Designing a minibinder for kinesin light chain

The target is kinesin light chain from leotiomyceta, possibly a single domain of it.

Target sequence: MANLASTYWNQGRWDDAEKLEVQVLETRKTKLGSDHPDTLTSMHNLAFTLQSQARHVEAHTLMEKWFQSRQQVLGKQHPYTQSSFDTLNGWRAEYSCNGCIVS

Starting binder: SPSLTLTPEQQDMRDLALLMIRIVEAVKKGDKEEAEKAKKEIMEIMKKYPQKKDKVETRVRTVILIAEMPEIADEAIEELRKFAEKVLEEPQ

Predicted complex (target, then binder):
Amino acid sequence: MANLASTYWNQGRWDDAEKLEVQVLETRKTKLGSDHPDTLTSMHNLAFTLQSQARHVEAHTLMEKWFQSRQQVLGKQHPYTQSSFDTLNGWRAEYSCNGCIVS
Amino acid sequence: SPSLTLTPEQQDMRDLALLMIRIVEAVKKGDKEEAEKAKKEIMEIMKKYPQKKDKVETRVRTVILIAEMPEIADEAIEELRKFAEKVLEEPQ
Repeated sequence: MANLASTYWNQGRWDDAEKLEVQVLETRKTKLGSDHPDTLTSMHNLAFTLQSQARHVEAHTLMEKWFQSRQQVLGKQHPYTQSSFDTLNGWRAEYSCNGCIVS
Repeated sequence: SPSLTLTPEQQDMRDLALLMIRIVEAVKKGDKEEAEKAKKEIMEIMKKYPQKKDKVETRVRTVILIAEMPEIADEAIEELRKFAEKVLEEPQ
């Protein structure tokens, strides 16, 4: 199941990937809770699909929540919190400029 | 002046954009009944556009998931408003 969404994503079928990822995220949020690691993984995957569709504001909003939840669950010093912060900063730079950060 | 009258398709696209904004605002206020009502209105319109129905339904579900988060960026709401305004000015 996770492979099918990834397969669509790799084929550039962003709408098909989004449909599966939304369904997975809804189910995991209800069954596992919003801060569960598997729910956060689904949030991350949906954010990347939205980014590929040029829906940068929606993608960035999901990534901000994803980071906040990882920090809250794992603490600031956890390695996954640090890698999440790095990912988020990369997106902030990319969103602000689309490949050029000047001011 | 009737010169500003939208075609039936343009009116439907305007209504869809406005309903999406209503869903986001209803979800932010915790008004689940208003959000569900607006979602049903969207799906009623989409009966006329069956080839686009799955895409629109998926986008509604994505937007609801984003809006349910404790903090939502004002830019996401503004993006939806810009889409609604663009639909009014440009036929799809």

The structures and binding effects described here may be plausible, but all are computed and none has been measured.

Round 1. The starting binder receives R61Q, M69F and E79M. Its R61 lies against target V22 and pairs with E26, its M69 contacts target M43, L62 and K65, and its E79 grazes V57. The modelled interaction gets weaker, so the parent stays. Glutamine keeps V22 but cannot form the salt bridge, phenylalanine loses target L62, and binder D54 no longer pairs with K19. The lost charge pairs may matter, though the substitutions cannot be judged separately.

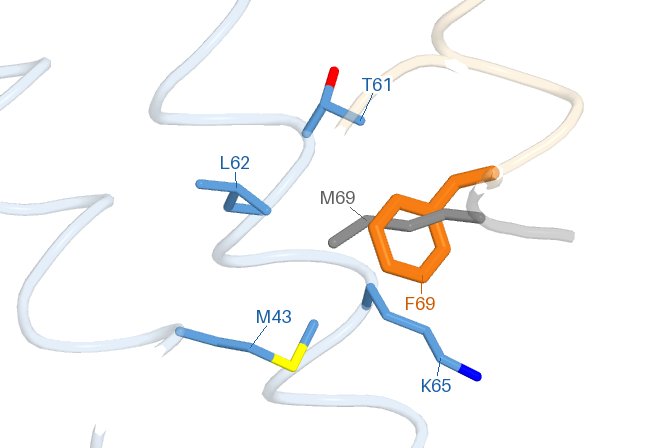
M69F beside target M43, T61, L62 and K65, with the old side chain gray, the new one orange and target residues blue. Throughout, dashed lines are the polar contacts of just the one model drawn; the discussion ignores those that don't recur across predictions.

Round 2. P70V replaces a proline in the loop after binder helix 3, where it has no steady contact with the target. The modelled interaction gets stronger, and this variant becomes the parent. Valine rests against target T61 and K65, while binder M69 gains K29 and a few other contacts drop away. A small hydrophobic side chain probably suits the threonine methyl group and the lysine's aliphatic stem.

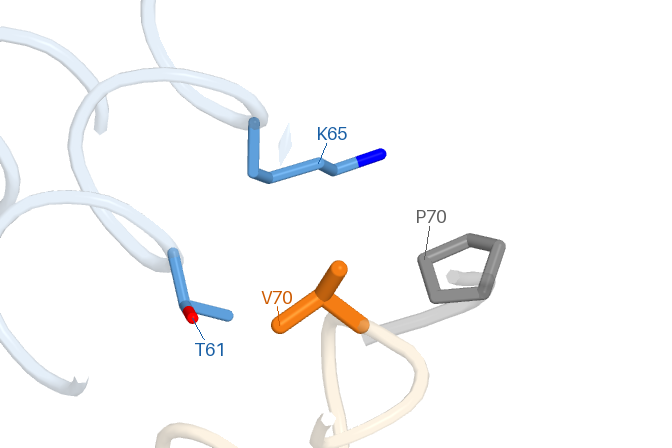
P70V with target T61 and K65.

Round 3. Next come R59M, L65H and E75L. Binder R59 lies against the like-charged target R55 and pairs with E58, binder L65 covers V22, L25 and E26, and binder E75 meets V57. The modelled interaction is much weaker, and the parent is retained. No reliable pose emerges, so there are no new contacts to read. Polar histidine on a largely greasy patch is one suspect.

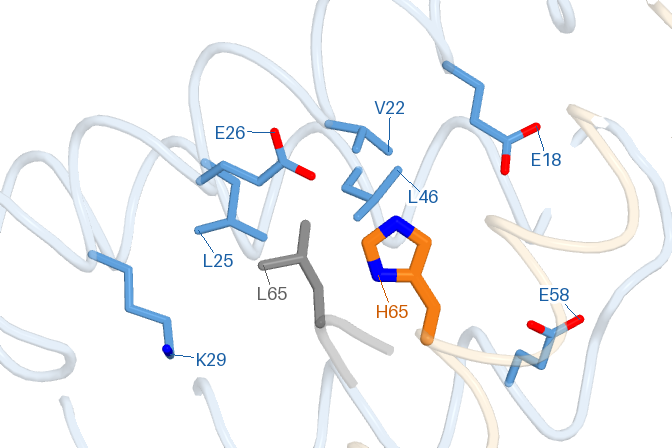
L65H laid onto the parent's pose, near target V22, L25, E26 and K29.

Round 4. T5N and I72N alter two binder loop residues, neither in steady contact with the target. Together they strengthen the modelled interaction, and both are carried forward. N5 still makes no steady contact and N72 only brushes target T61, but binder I66 regains E58 and M69 picks up L25. The effect may be indirect, through how helix 3 settles, and neither substitution can be credited alone.

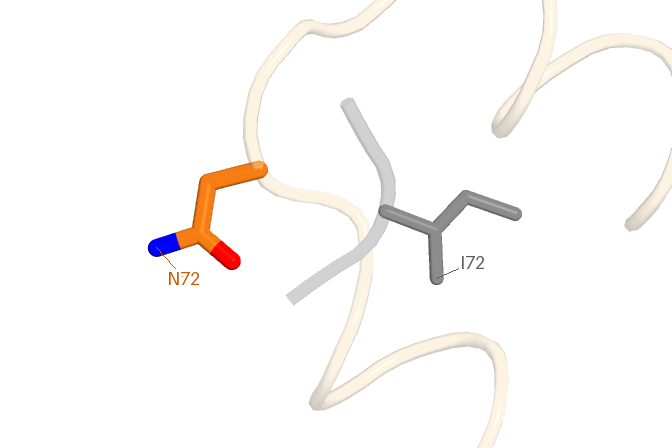
I72N, with the old binder laid onto the new pose and no target residue close enough to draw.

Round 5. M69A shortens a methionine at the end of binder helix 3 that now touches target L25, K29 and M43. The modelled interaction weakens, and methionine stays. Alanine makes only glancing contact with target M43, L62 and K65, and a new contact between binder I66 and target T61 does not compensate. This hydrophobic site appears to need a side chain long enough to fill it.

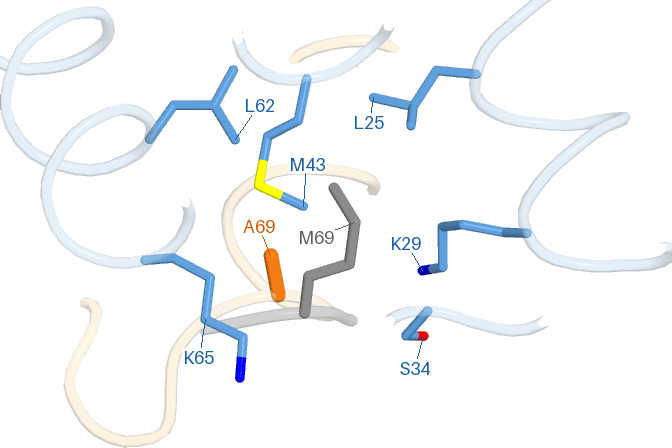
M69A among target L25, K29, S34, M43, L62 and K65.

Round 6. R59N and L65F change the binder arginine lying against target R55 and the leucine covering V22, L25 and E26. The result is a far weaker modelled interaction, and neither is kept. Asparagine hydrogen-bonds to target R55, and binder K55 gains a salt bridge to D15. Phenylalanine, however, trades target V22 and E26 for K29 and L62, while binder M69 loses L25. The ring may crowd its neighbor, although R59N could also contribute.

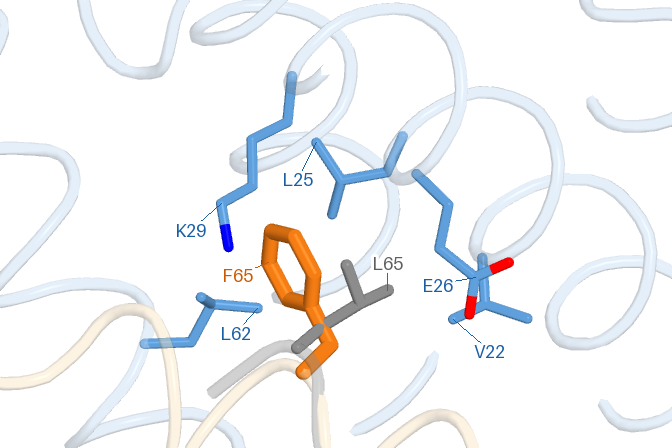
L65F with target V22, L25, E26, K29 and L62.

Round 7. The binder takes T62N, I66T and E79Q. Its T62 hydrogen-bonds to target E18 and touches L50, its I66 rests on E58, and its E79 contacts V57 and E58. The modelled interaction weakens sharply, leaving the parent in place. The complex cannot be posed with confidence, so any explanation is tentative, but making two central positions more polar could remove useful hydrophobic packing.

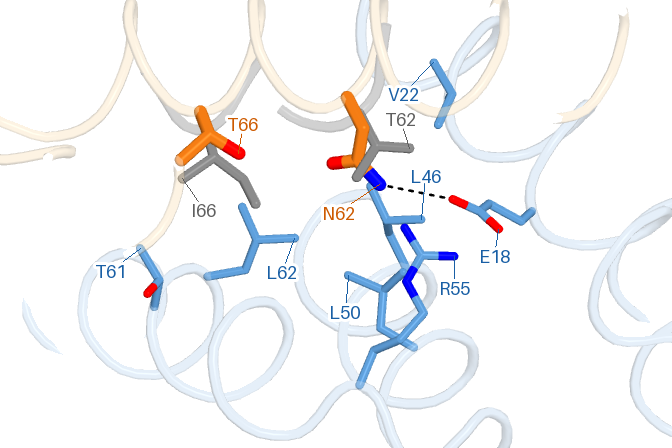
T62N and I66T near target E18, L46, L50, R55, T61 and L62.

Round 8. E75P puts proline in binder helix 4, replacing a glutamate that only skims target V57. The modelled interaction is essentially unchanged, and the parent keeps glutamate. Proline lightly touches target V57 and T61, and binder I66 loses E58. This peripheral side chain seems to contribute little, and its place early in the helix may explain why proline is tolerated.

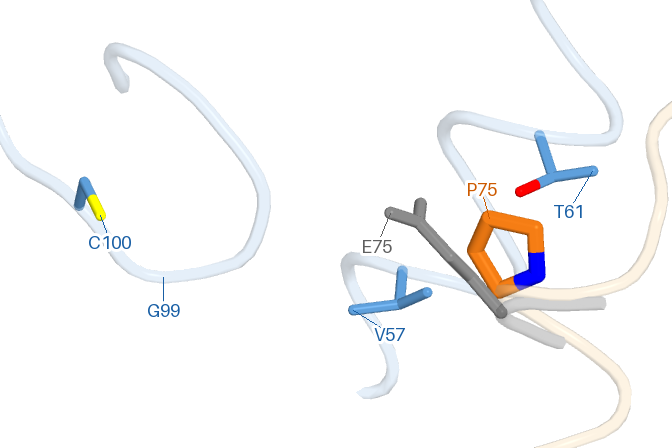
E75P with target V57, T61, G99 and C100.

Round 9. L65P, E75Q and E79K are made together. Binder L65 sits on target V22, L25 and E26, while E75 grazes V57 and E79 meets V57 and E58. A much weaker modelled interaction follows, and the parent stands. There is no trustworthy pose to inspect. Proline is the likeliest cause, since within helix 3 it would break a backbone hydrogen bond as well as remove leucine's packing, but it is not tested alone.

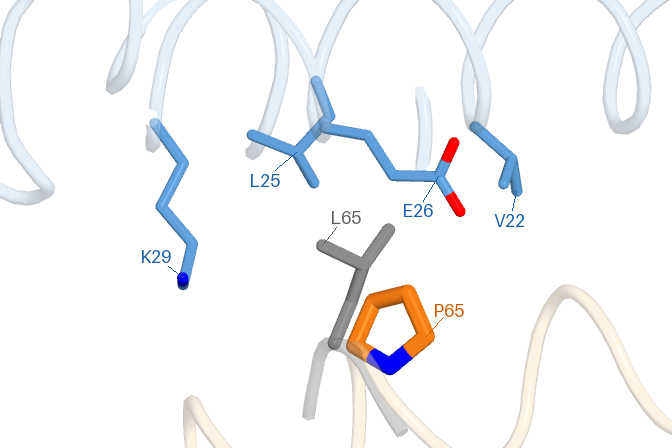
L65P laid onto the parent's pose, beside target V22, L25, E26 and K29.

Round 10. T62I swaps the binder threonine that hydrogen-bonds to target E18 and contacts L50 for a larger, nonpolar residue. The modelled interaction gets weaker, so threonine remains. Isoleucine touches E18 and V22 but gives up both the hydrogen bond and L50. Binder T58, I66 and M69 also lose contacts, which suggests that threonine's compact shape and hydroxyl together help seat the helix.

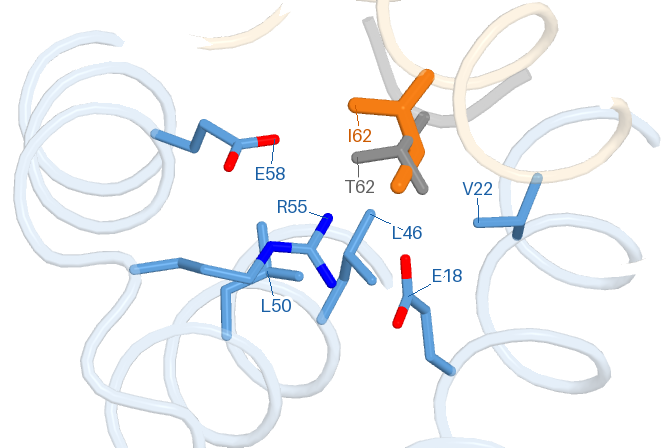
T62I with target E18, V22, L46, L50, R55 and E58.

Round 11. This round combines R61L, L65F and E75D. Binder R61 touches target V22 and pairs with E26, binder L65 covers V22, L25 and E26, and binder E75 brushes V57. The modelled interaction comes out weaker, and the parent is unchanged. Leucine keeps V22 without the salt bridge, aspartate meets V57, and binder E68 ends up near the like-charged E26. Phenylalanine takes over target L25, K29 and M43, all of which binder M69 loses. As in round 6, the ring seems to displace useful packing, though its share of the outcome is unknown.

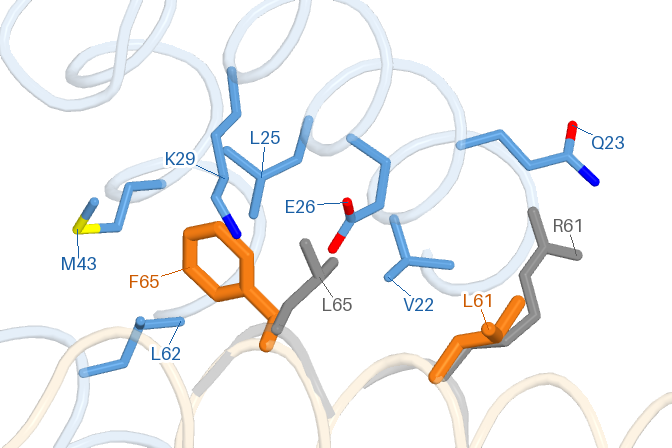
L65F and R61L with target V22, L25, E26, K29, M43 and L62.

Round 12. I66V trims one carbon from the binder isoleucine resting on target E58. This weakens the modelled interaction, and isoleucine is retained. Valine only grazes target T61 and L62, so it probably underfills the site. Losing E58 is unlikely to be the whole explanation, because that contact also disappears in rounds 2 and 8 without a net penalty.

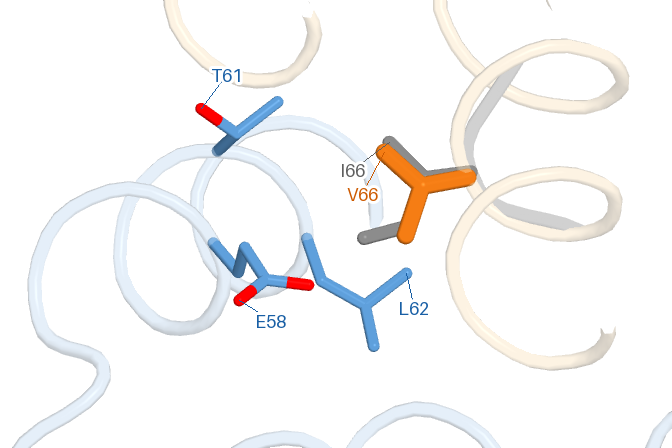
I66V with target E58, T61 and L62.

Round 13. The substitutions are R59K, L65I and P91A. Binder R59 lies against target R55, binder L65 contacts V22, L25 and E26, and P91, near the binder's C terminus, has no steady target contact. Here the modelled interaction gets stronger, and all three enter the parent. Lysine remains near target R55 but no longer presses against it, perhaps easing repulsion. Isoleucine covers L25, E26 and K29, binder R61 loses V22, and A91 stays clear of the interface.

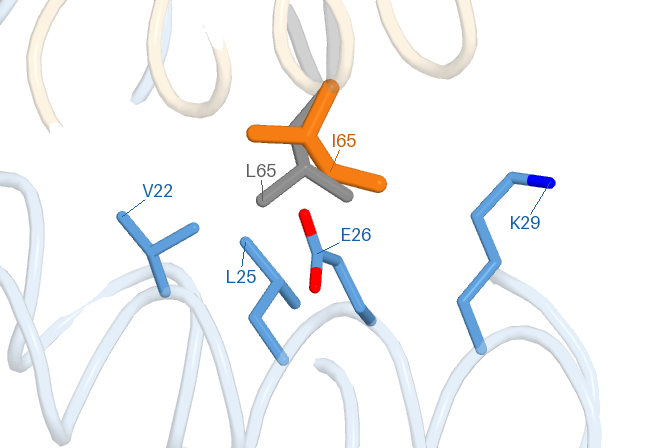
L65I with target V22, L25, E26 and K29.

Round 14. I65L restores leucine in place of the binder isoleucine touching target L25, E26 and K29. The modelled interaction holds about level, and the parent keeps isoleucine. Leucine exchanges K29 for V22, and binder R61 regains V22 too. Either branched aliphatic residue appears to fit, so the gain in round 13 more likely comes from R59K, P91A or both.

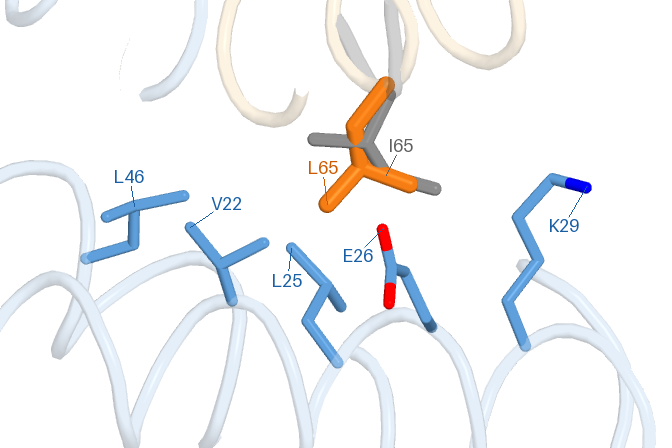
I65L with target V22, L25, E26, K29 and L46.

Round 15. K59W, V63K and E79N alter the binder lysine near target R55, a valine that just reaches E58, and a glutamate lying against V57 and the like-charged E58. The modelled interaction becomes far weaker, and none is adopted. K63 forms a salt bridge with E58, but tryptophan only skims target E18 and R55, N79 has no steady contact, and binder D54 and A76 lose packing on K19 and E58, respectively. The charges look better matched, so poorer packing may be responsible.

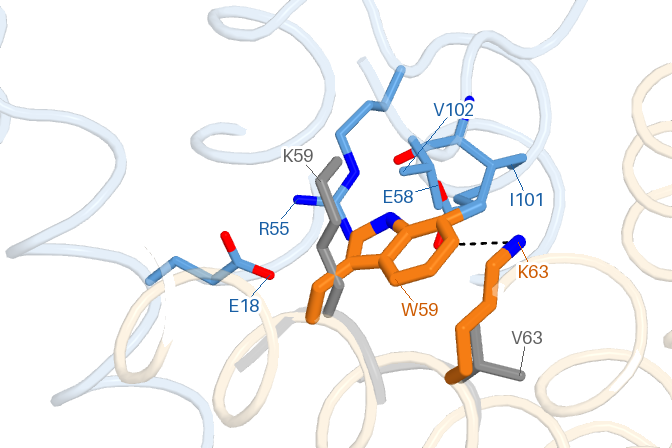
K59W and V63K with target E18, R55, E58, I101 and V102.

Round 16. The binder receives K55R, I66V and E68K. Its K55 touches target D15, its I66 contacts target E58 and L62, and its E68 pairs with K29. The modelled interaction gets much weaker, so the parent is kept. The new arginine forms salt bridges with D15 and E18 but approaches the target's own R55. Valine shifts to target T61 and L62, K68 loses the salt bridge, and binder I65, M69 and A76 shed contacts. I66V is already unfavorable alone, and reversing the charge opposite K29 probably adds to the cost.

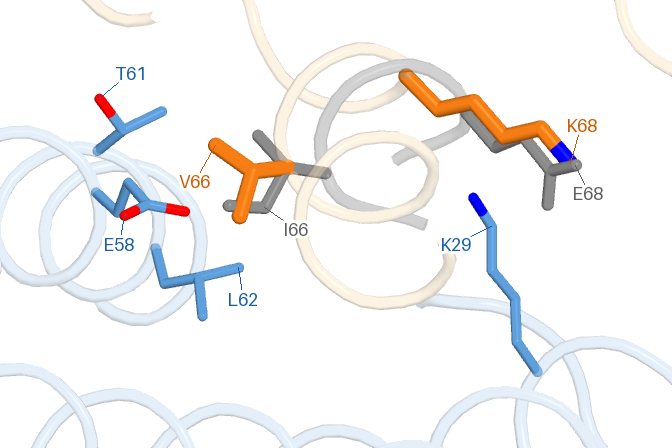
I66V and E68K with target K29, E58, T61 and L62.

The best design is the one from round 13, carrying T5N, R59K, L65I, P70V, I72N and P91A. Its modelled interaction is far stronger than the starting binder's, and its interface is predicted with confidence.

Final binder: SPSLNLTPEQQDMRDLALLMIRIVEAVKKGDKEEAEKAKKEIMEIMKKYPQKKDKVETKVRTVIIIAEMVENADEAIEELRKFAEKVLEEAQ

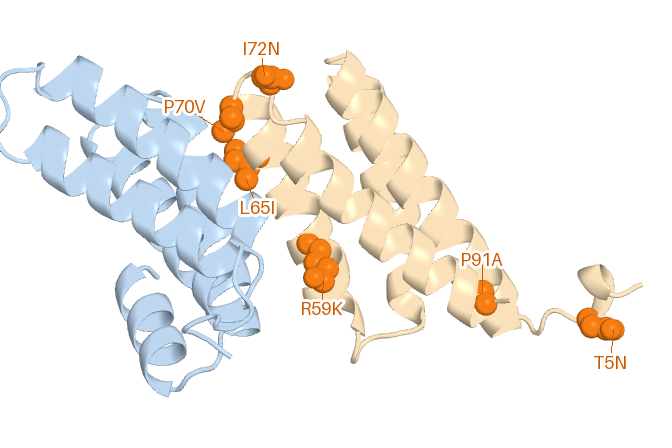
The final complex, with the target pale blue, the binder pale orange and side chains that differ from the start as orange spheres.

The predictions favor a binder that lays helix 3 on the target with closely fitted, nonaromatic side chains. Single substitutions give the clearest evidence. Binder position 62 prefers threonine, bonding to target E18 and touching L50. Position 65 takes leucine or isoleucine over target L25 and E26, and position 66 prefers isoleucine to valine against target E58 and L62. Position 69 favors methionine's reach toward target L25, K29 and M43, while loop position 70 does better with valine against target T61 and K65.

Around this core, the best model pairs binder D54 with target K19, R61 with E26, and E68 with K29, and has lysine at binder position 59, although support for these choices is less direct. Helix 4 adds contacts around target V57 and E58, with position 75 appearing tolerant. The predictions argue against shrinking binder positions 66 and 69 or putting isoleucine at 62. More tentatively, they disfavor rings at 65 and giving up packing to gain a new salt bridge.